# Side-chain swaps in an antibody Fv against an ABC-type transport auxiliary lipoprotein

The site posed a problem of mixed chemistry: its strands and loops placed long, positively charged side chains beside nonpolar ones, so a binder had to accommodate charge and cover greasy surface in the same small area. The target was an ABC-type transport auxiliary lipoprotein component domain-containing protein from Pseudomonadota. Every structure and binding outcome described here was computed, and none was measured.

Target sequence: MSALAGLAFAGLTGCAQLPLGEPAASFGNIEKAGRSGTAPVAVGPFRLDPDAAPGIDAGLSVRSNVVVSPIQGSFAQYLRQTLITDLQAAGLYDPASPSEISGFLTDSTLDVPLDTGHASLGARFVVVRLGKAVYDKELKVSASWPSSFVGMEAIPSGVNQYGALYHTLVGKLLDDPDYQAANPK

Starting Fv: VH: EVQLVQSGAEVKKPGESLRISCKGSGYDFTEYFMEWVRQMPGKGLEWMGDIDVYFSRTNYSPSFQGHVTISADKSISTAYLQWSSLKASDTAMYYCARNNVEKQVTLEYWGQGTLVTVSS VL: DIVMTQTPLSLPVTPGEPASISCKSSQSLKKSFYGDDFHTWYLQKPGQSPQLLIYWLSERASGVPDRFSGSGSGTDFTLKISRVEAEDVGVYYCQNDQIKTITFGQGTKLEIK

This is the structural model for those sequences.
Amino acid sequence: MSALAGLAFAGLTGCAQLPLGEPAASFGNIEKAGRSGTAPVAVGPFRLDPDAAPGIDAGLSVRSNVVVSPIQGSFAQYLRQTLITDLQAAGLYDPASPSEISGFLTDSTLDVPLDTGHASLGARFVVVRLGKAVYDKELKVSASWPSSFVGMEAIPSGVNQYGALYHTLVGKLLDDPDYQAANPK
Amino acid sequence: EVQLVQSGAEVKKPGESLRISCKGSGYDFTEYFMEWVRQMPGKGLEWMGDIDVYFSRTNYSPSFQGHVTISADKSISTAYLQWSSLKASDTAMYYCARNNVEKQVTLEYWGQGTLVTVSS
Amino acid sequence: DIVMTQTPLSLPVTPGEPASISCKSSQSLKKSFYGDDFHTWYLQKPGQSPQLLIYWLSERASGVPDRFSGSGSGTDFTLKISRVEAEDVGVYYCQNDQIKTITFGQGTKLEIK
Repeated sequence: MSALAGLAFAGLTGCAQLPLGEPAASFGNIEKAGRSGTAPVAVGPFRLDPDAAPGIDAGLSVRSNVVVSPIQGSFAQYLRQTLITDLQAAGLYDPASPSEISGFLTDSTLDVPLDTGHASLGARFVVVRLGKAVYDKELKVSASWPSSFVGMEAIPSGVNQYGALYHTLVGKLLDDPDYQAANPK
Repeated sequence: EVQLVQSGAEVKKPGESLRISCKGSGYDFTEYFMEWVRQMPGKGLEWMGDIDVYFSRTNYSPSFQGHVTISADKSISTAYLQWSSLKASDTAMYYCARNNVEKQVTLEYWGQGTLVTVSS
Repeated sequence: DIVMTQTPLSLPVTPGEPASISCKSSQSLKKSFYGDDFHTWYLQKPGQSPQLLIYWLSERASGVPDRFSGSGSGTDFTLKISRVEAEDVGVYYCQNDQIKTITFGQGTKLEIK
């Protein structure tokens, strides 16, 4: 029996998944929320858009690894929790509000080749107030960065770039004048 | 119980102004949108627009944008539909209706209608 | 914009027989996160204001007999009456509710023949 045999089995079963970090509040988004002129809001369900590519909610392949969400194994739930976390930190989360943000994850990609990394994230956000949809818009964000042949550098950098898009997307919602008009103080 | 009571029938000439009303009772007037619906003689229902009473924020169907004004007076629980210059094609039955927040996409309560006749 | 198309526009029915009214939207009715199938039916009896018949695709409003049922998905929705009665005469409208707007179908006139 050798350490190589035991390592091979552990490598195949235990090392393939790379979870995102738990969502933490974004100071940038707290500032955006604070100047947005919006009321505290509830957050409803998030799920994969039925027209989105299958499987993007559960994981993203990056070279020989799979990036996964630490939140119920779902990137839609990760987005939901990111939104709640930023709203809570800004004092703008109220589960009893007559206005509720729900969402559909519409786009999620992460590509880490040898030269230039790319990531994208998209969601359709819907705000319902008093039974009526007052906001319904798909928002998208993306990033590009210099990549590396060295997987020990390129894969963590790509994961961090992809994870950062969640706050960028929430920030885009908070800065949207149509959202601000749909949820005023 | 919820009631929506509309103002009486109107007979007008083209070019005249008009404001019709819808008074809501039996509920908190500011907690619901009020909707306006047109029905031309022998025709179907057409959504004209709504008002978020709390914010006094209106939203219009593209077909009616610029042709009518929707407003409300919270102090007397009354919504209004107003024309600055009527046309013969404005001859129709006009309904107010209130949505049901629990049911989301429904107009559960309707006024009795206001018949507006515009003829030269 | 969404167009709601009802068929048939006129529906003569023998009492006791079933009736079926189709409503097709030009786009999916994904107003809320809970489904893409929120759909509403109204009945306007002669000389009356419209009244709510079916909401949330298949839920009957208070006082609506169980001979009325709603179904559908995506862009295609159906109202069925299992046994038409004389009191069912009137014009039936389907409705959607999308971002900031409401659209009705053109109506189906149900008559006793």

Binder residues carry the prefix H: (heavy chain) or L: (light chain), and target residues have no prefix. Numbering is sequential along each chain and follows no antibody scheme.

In the starting model, H:Asp52 formed a salt bridge with Arg129, while H:Glu35 and H:Asp50 paired with Lys132. H:Phe33 and H:Val101 lay against Leu130, and the light chain reached Pro45, Phe104 and the stretch from Ala133 to Asp136. Each variant was built on and compared with the current lead, initially this design.

## 1. H:Glu31Pro/H:Asp52Gln

With H:Glu31Pro/H:Asp52Gln, predicted binding was far weaker. H:Glu31 in CDR-H1 had only grazed Leu130, whereas H:Asp52 in CDR-H2 had paired with Arg129. The variant could not be placed reliably on the target. Loss of the charge pair was a plausible cause, although proline may also have distorted CDR-H1.

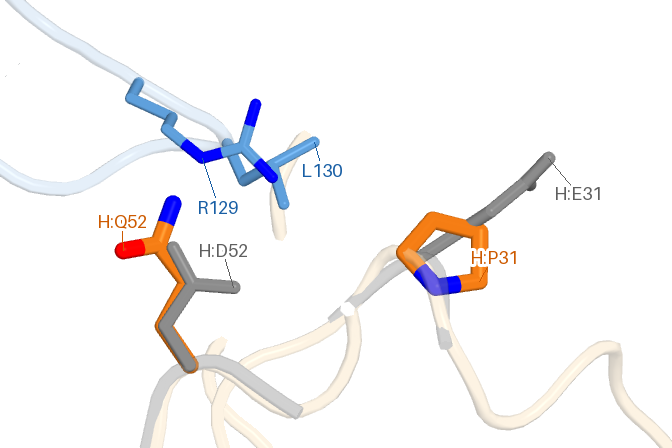
H:Glu31Pro/H:Asp52Gln laid onto the earlier design's pose near Arg129 and Leu130, with old side chains gray, new ones orange and target residues blue. The close-ups each come from a single predicted structure, whose polar contacts are dashed; the description keeps to bonds found in a majority of the models.

## 2. H:Gln104Arg

H:Gln104Arg left computed binding about the same and was not kept. In CDR-H3, glutamine had skimmed Gly131, and arginine settled more fully against it. Glycine offers no side chain for a charge to pair with, which may explain why the closer contact brought no clear gain.

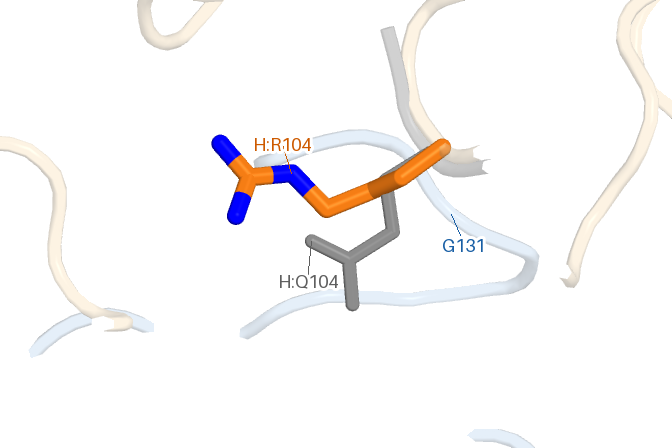
H:Gln104Arg beside Gly131.

## 3. H:Asp52Trp/H:Val101Leu

The pair H:Asp52Trp/H:Val101Leu was expected to reduce affinity greatly. A bulky neutral ring replaced the acidic partner of Arg129, and the CDR-H3 side chain resting on Leu130 grew larger. No dependable binding geometry emerged. Lost charge pairing or crowding at either position could have been responsible.

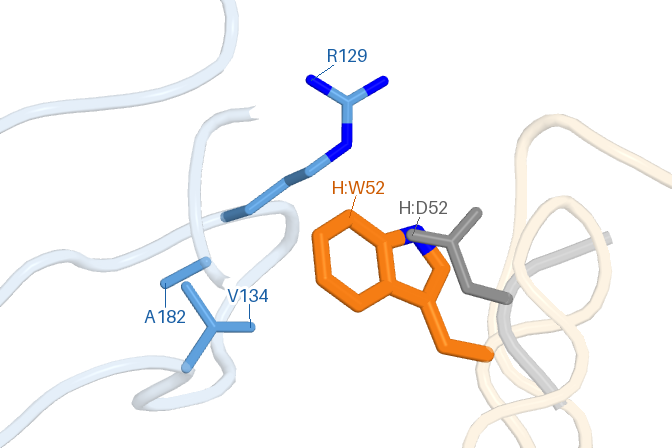
H:Asp52Trp with Arg129, Val134 and Ala182.

## 4. L:Asp97Glu

Computed binding went down with L:Asp97Glu. The CDR-L3 aspartate had made no persistent target contact, and the longer glutamate just reached Lys132 and Ala133. Elsewhere, H:Gln104 closed onto Gly131, and L:Lys30 gained a salt bridge with Asp136 while approaching the like-charged Arg124. These mixed changes did not clearly explain the decline.

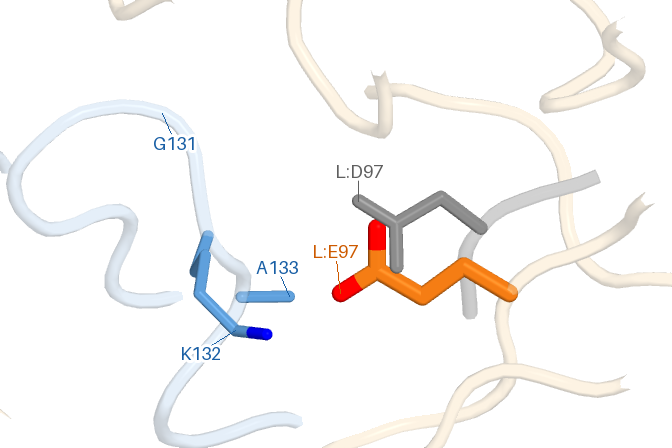
L:Asp97Glu with Gly131, Lys132 and Ala133.

## 5. H:Tyr32His

H:Tyr32His was expected neither to help nor to hurt appreciably, and the current lead stood. Both rings made only glancing contact with Leu130, suggesting that this CDR-H1 position was peripheral. H:Gln104 again moved against Gly131 without evident benefit.

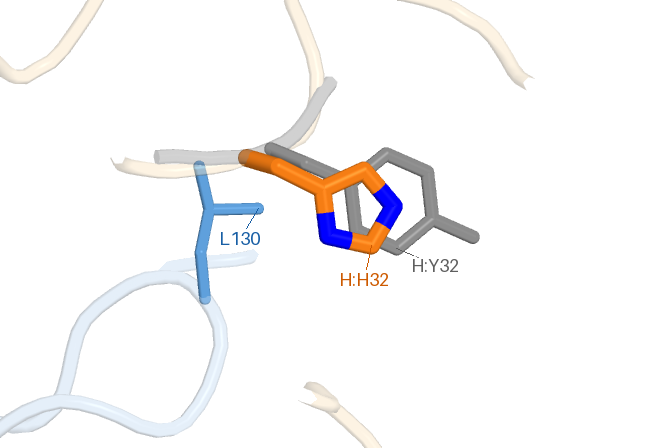
H:Tyr32His beside Leu130.

## 6. H:Asp52Arg

On its own, H:Asp52Arg made predicted binding far weaker. The swap put a positive charge where a carboxylate had paired with Arg129, and the complex lost any well-defined arrangement. Together with the glutamine and tryptophan variants, this suggested that the interface depended on an acid here.

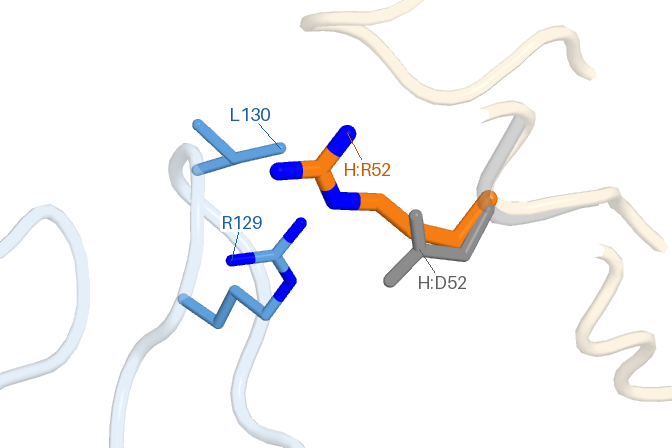
H:Asp52Arg laid onto the earlier design's pose, with Arg129 and Leu130.

## 7. H:Phe55Gln/H:Arg57Trp

Computed binding fell steeply with H:Phe55Gln/H:Arg57Trp. In CDR-H2, H:Phe55 had rested on Arg129 and Pro184, and H:Arg57 had hydrogen-bonded to the backbone of Ala181. The new contacts were too uncertain to interpret. Losing either the aromatic cover or the arginine's hydrogen bond could have mattered, and the double swap did not separate them.

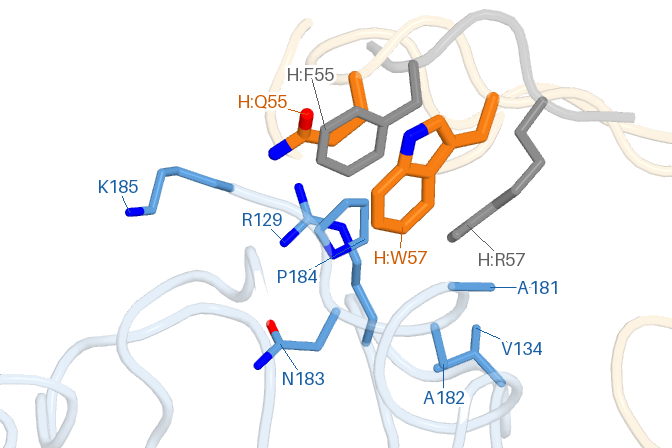
H:Phe55Gln/H:Arg57Trp with Arg129, Val134 and the stretch from Ala181 to Lys185.

## 8. L:Phe33Pro

L:Phe33Pro was expected to enhance affinity, and this variant became the current lead. The CDR-L1 phenylalanine had leaned on the target's Phe104. Proline kept that contact, spread onto Ser102, Gly103 and Val126, and made a backbone hydrogen bond to Arg47. H:Asp50 also fitted more closely against Lys132. The compact ring probably let the loop lie nearer the target's strands, and its restricted backbone may have steadied that shape.

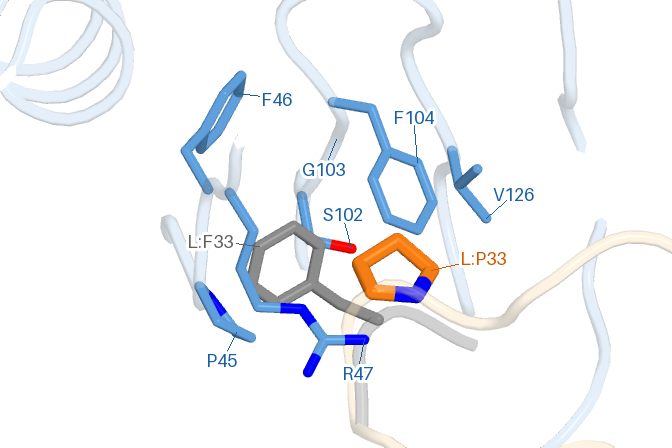
L:Phe33Pro with Arg47, Ser102, Gly103, Phe104 and Val126.

## 9. L:Lys31Phe

Predicted binding was essentially unchanged by L:Lys31Phe, which was not carried forward. The CDR-L1 lysine had contacted Pro50 and made a backbone hydrogen bond to Arg124, whereas phenylalanine only brushed Phe104 and Arg124. The lysine's contacts therefore seemed dispensable, or their loss was offset in a way the model did not reveal.

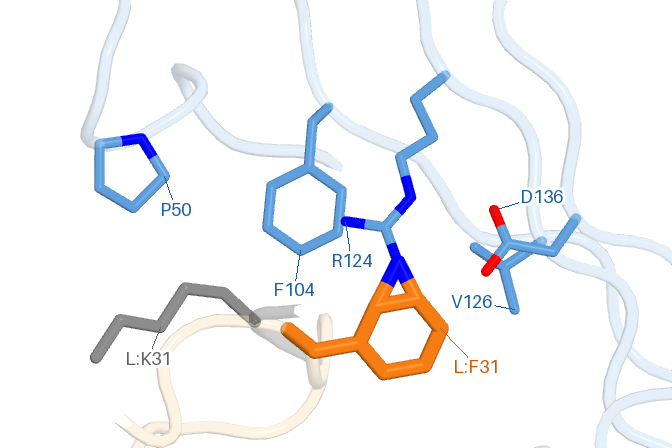
L:Lys31Phe with Pro50, Phe104 and Arg124.

## 10. H:Phe55Arg/L:Lys31Phe

The combination H:Phe55Arg/L:Lys31Phe was expected to hurt binding. H:Arg55 still lay against Arg129 and Pro184 and added a hydrogen bond to the Pro184 backbone. However, it brought positive charge close to Arg129, while H:Arg57 no longer sat near that residue. L:Phe31 this time kept the Pro50 contact and the backbone bond to Arg124, and also rested on Phe104. Because the light-chain swap alone had been neutral, the new arginine was the likelier cause.

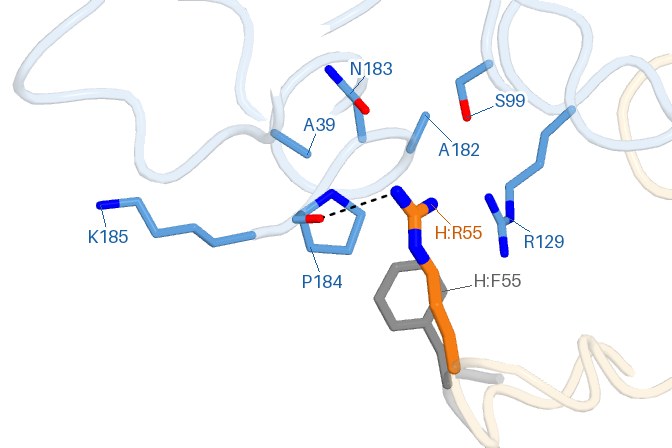
H:Phe55Arg with Arg129, Ala182, Asn183 and Pro184.

## 11. H:Arg57Gly

H:Arg57Gly sent computed binding sharply down. The arginine had sat near the like-charged Arg129, an apparent liability, but had also bonded to the Ala181 backbone. With glycine, no trustworthy placement was found. The side chain's contribution seemed to outweigh any repulsion, though glycine may also have loosened CDR-H2.

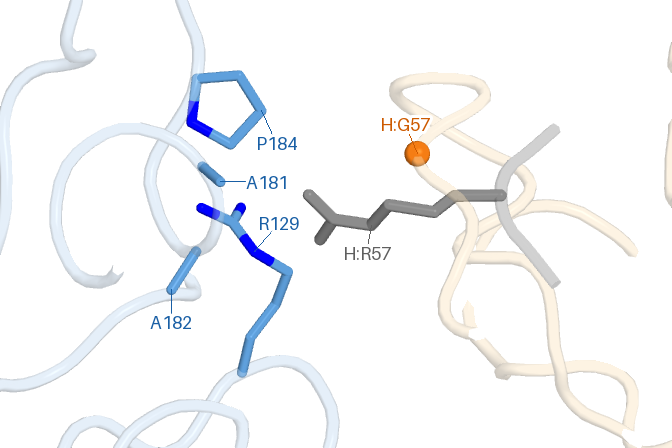
H:Arg57Gly with Arg129, Ala181, Ala182 and Pro184.

## 12. H:Glu31Asp/H:Gln104Phe

Predicted binding was stronger with H:Glu31Asp/H:Gln104Phe, and both swaps joined L:Pro33 in the current lead. H:Asp31 grazed Leu130 much as glutamate had. H:Phe104 covered Val128 and Gly131, where glutamine had only skimmed Gly131. Elsewhere, L:Asp36 gained a salt bridge with Arg47, and H:Asp50 lost its close packing with Lys132 but kept the charge pair. An aromatic ring suits this nonpolar patch and was the more plausible source of the gain, although neither swap was tested alone.

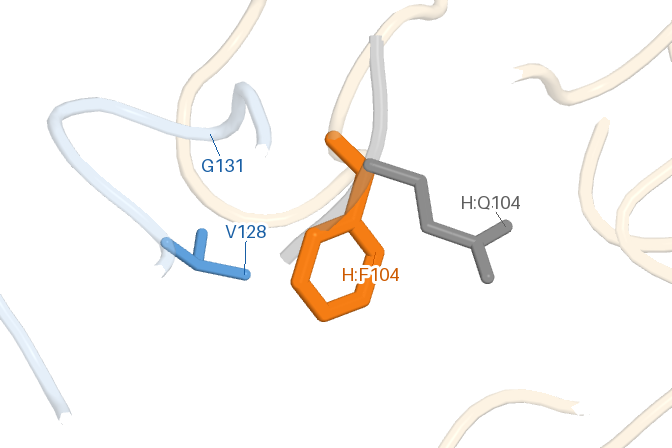
H:Gln104Phe with Val128 and Gly131.

## 13. H:Phe33Ser/H:Phe104Gln

A large reduction in affinity was expected from H:Phe33Ser/H:Phe104Gln. H:Phe33 in CDR-H1 had spanned Arg129, Leu130 and Lys132, but serine scarcely reached Leu130. Restoring H:Gln104 gave up Val128 and left a faint contact with Gly131. Arg47 also lost its links to L:Ser32 and L:Asp36. Removing both rings probably uncovered nonpolar surface, including the hydrocarbon stems of Arg129 and Lys132, but each swap's share remained unknown.

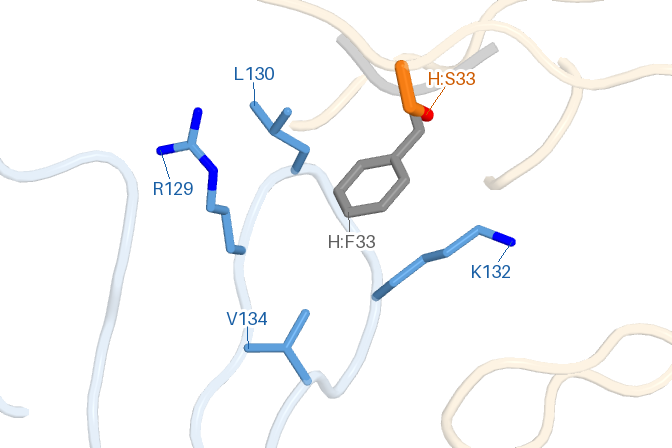
H:Phe33Ser with Arg129, Leu130, Lys132 and Val134.

## 14. H:Phe55Arg

Tested alone, H:Phe55Arg lowered computed binding. Arginine preserved the contacts with Arg129 and Pro184 and added hydrogen bonds to Asn183 and the backbones of Ala182 and Pro184. CDR-L3 also gained contacts along Ala133 to Tyr135. However, the new charge sat close to Arg129, H:Arg57 was no longer near that residue, and L:Asp36 lost its salt bridge with Arg47. As in variant 10, extra hydrogen bonding apparently did not repay exchanging a neutral ring for a like charge.

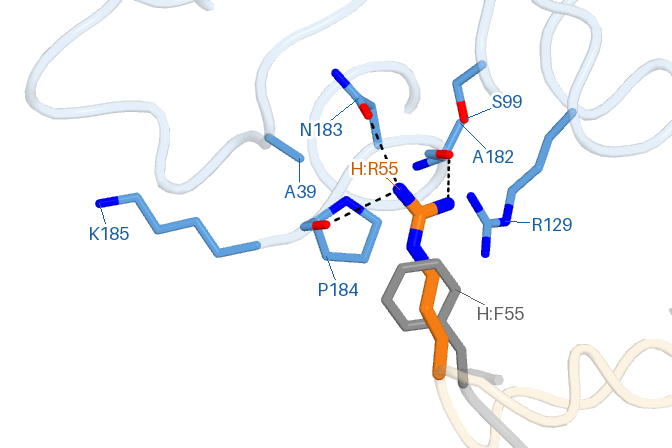
H:Phe55Arg with Arg129 and the stretch from Ala182 to Lys185.

## 15. L:Pro33Leu

L:Pro33Leu gave weaker predicted binding. Leucine retained Ser102, Phe104 and Val126 and made a backbone hydrogen bond to Arg47, but it lost Gly103. Its neighbours also let go: L:Lys30 of Asp136, L:Lys31 of Pro50, and L:Ser32 of Arg47. Since proline outperformed both phenylalanine and leucine, its advantage probably lay more in shaping CDR-L1 than in hydrophobicity.

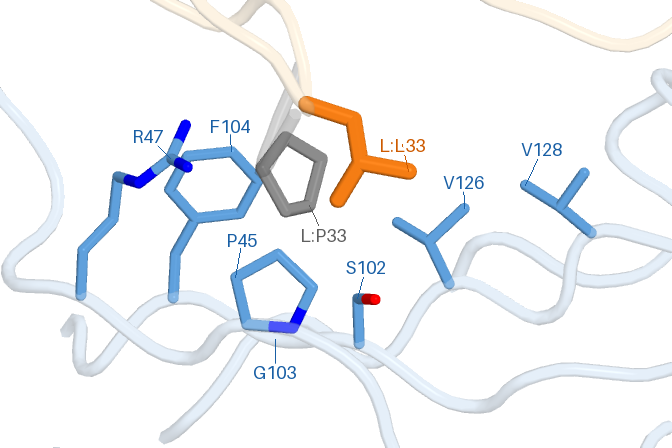
L:Pro33Leu with Arg47, Ser102, Gly103, Phe104 and Val126.

## 16. H:Asp50Ser/H:Asp52Glu

H:Asp50Ser/H:Asp52Glu was expected to hurt binding severely. In CDR-H2, H:Ser50 replaced a salt bridge to Lys132 with a hydrogen bond, while H:Glu52 still paired with Arg129. The bridge between L:Asp36 and Arg47 disappeared. Poorer charge compensation at Lys132, or displacement by the longer glutamate, could have caused the drop.

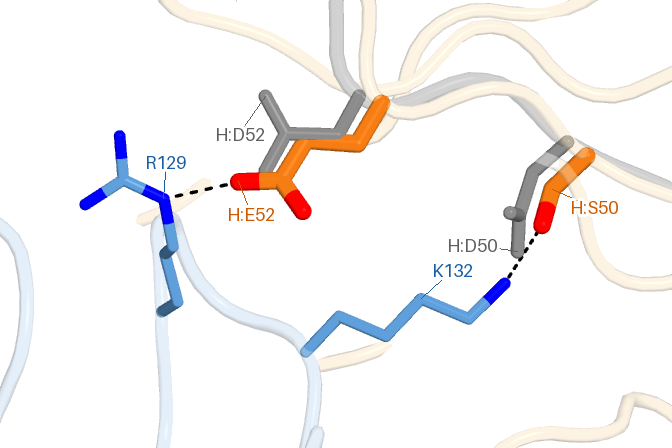
H:Asp50Ser/H:Asp52Glu with Arg129 and Lys132.

## The resulting design and the target's preferences

The best design was variant 12, carrying L:Phe33Pro, H:Glu31Asp and H:Gln104Phe. Its predicted binding was far stronger than that of the starting Fv, and its interface was modelled with confidence.

Final Fv: VH: EVQLVQSGAEVKKPGESLRISCKGSGYDFTDYFMEWVRQMPGKGLEWMGDIDVYFSRTNYSPSFQGHVTISADKSISTAYLQWSSLKASDTAMYYCARNNVEKFVTLEYWGQGTLVTVSS VL: DIVMTQTPLSLPVTPGEPASISCKSSQSLKKSPYGDDFHTWYLQKPGQSPQLLIYWLSERASGVPDRFSGSGSGTDFTLKISRVEAEDVGVYYCQNDQIKTITFGQGTKLEIK

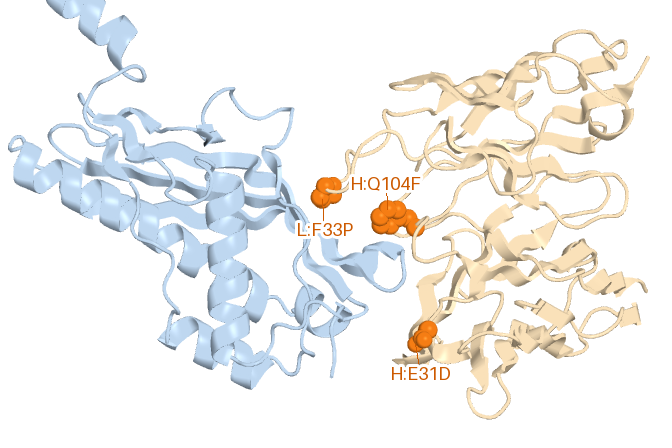
The whole final complex, with the target pale blue, the binder pale orange and side chains that differ from the start as orange spheres.

The predictions favored acids facing the target's basic residues: H:Asp52 at Arg129, and H:Asp50 with the untested H:Glu35 at Lys132. Around these they favored aromatic cover, with H:Phe33 over Arg129, Leu130 and Lys132, H:Phe55 over Arg129 and Pro184, and H:Phe104 over Val128 and Gly131. Support for H:Asp50, H:Phe33 and H:Phe104 came from double swaps. Single swaps favored H:Arg57, which reached the Ala181 backbone, and a compact, rigid L:Pro33 against the strand from Ser102 to Phe104.

The predictions disfavored removing the CDR-H2 acids, replacing H:Phe55 with a positive charge, stripping away H:Arg57, trading the interface rings for polar side chains, and putting a larger residue in place of L:Pro33. Added contacts alone were a poor guide, since several variants gained them without any rise in computed binding.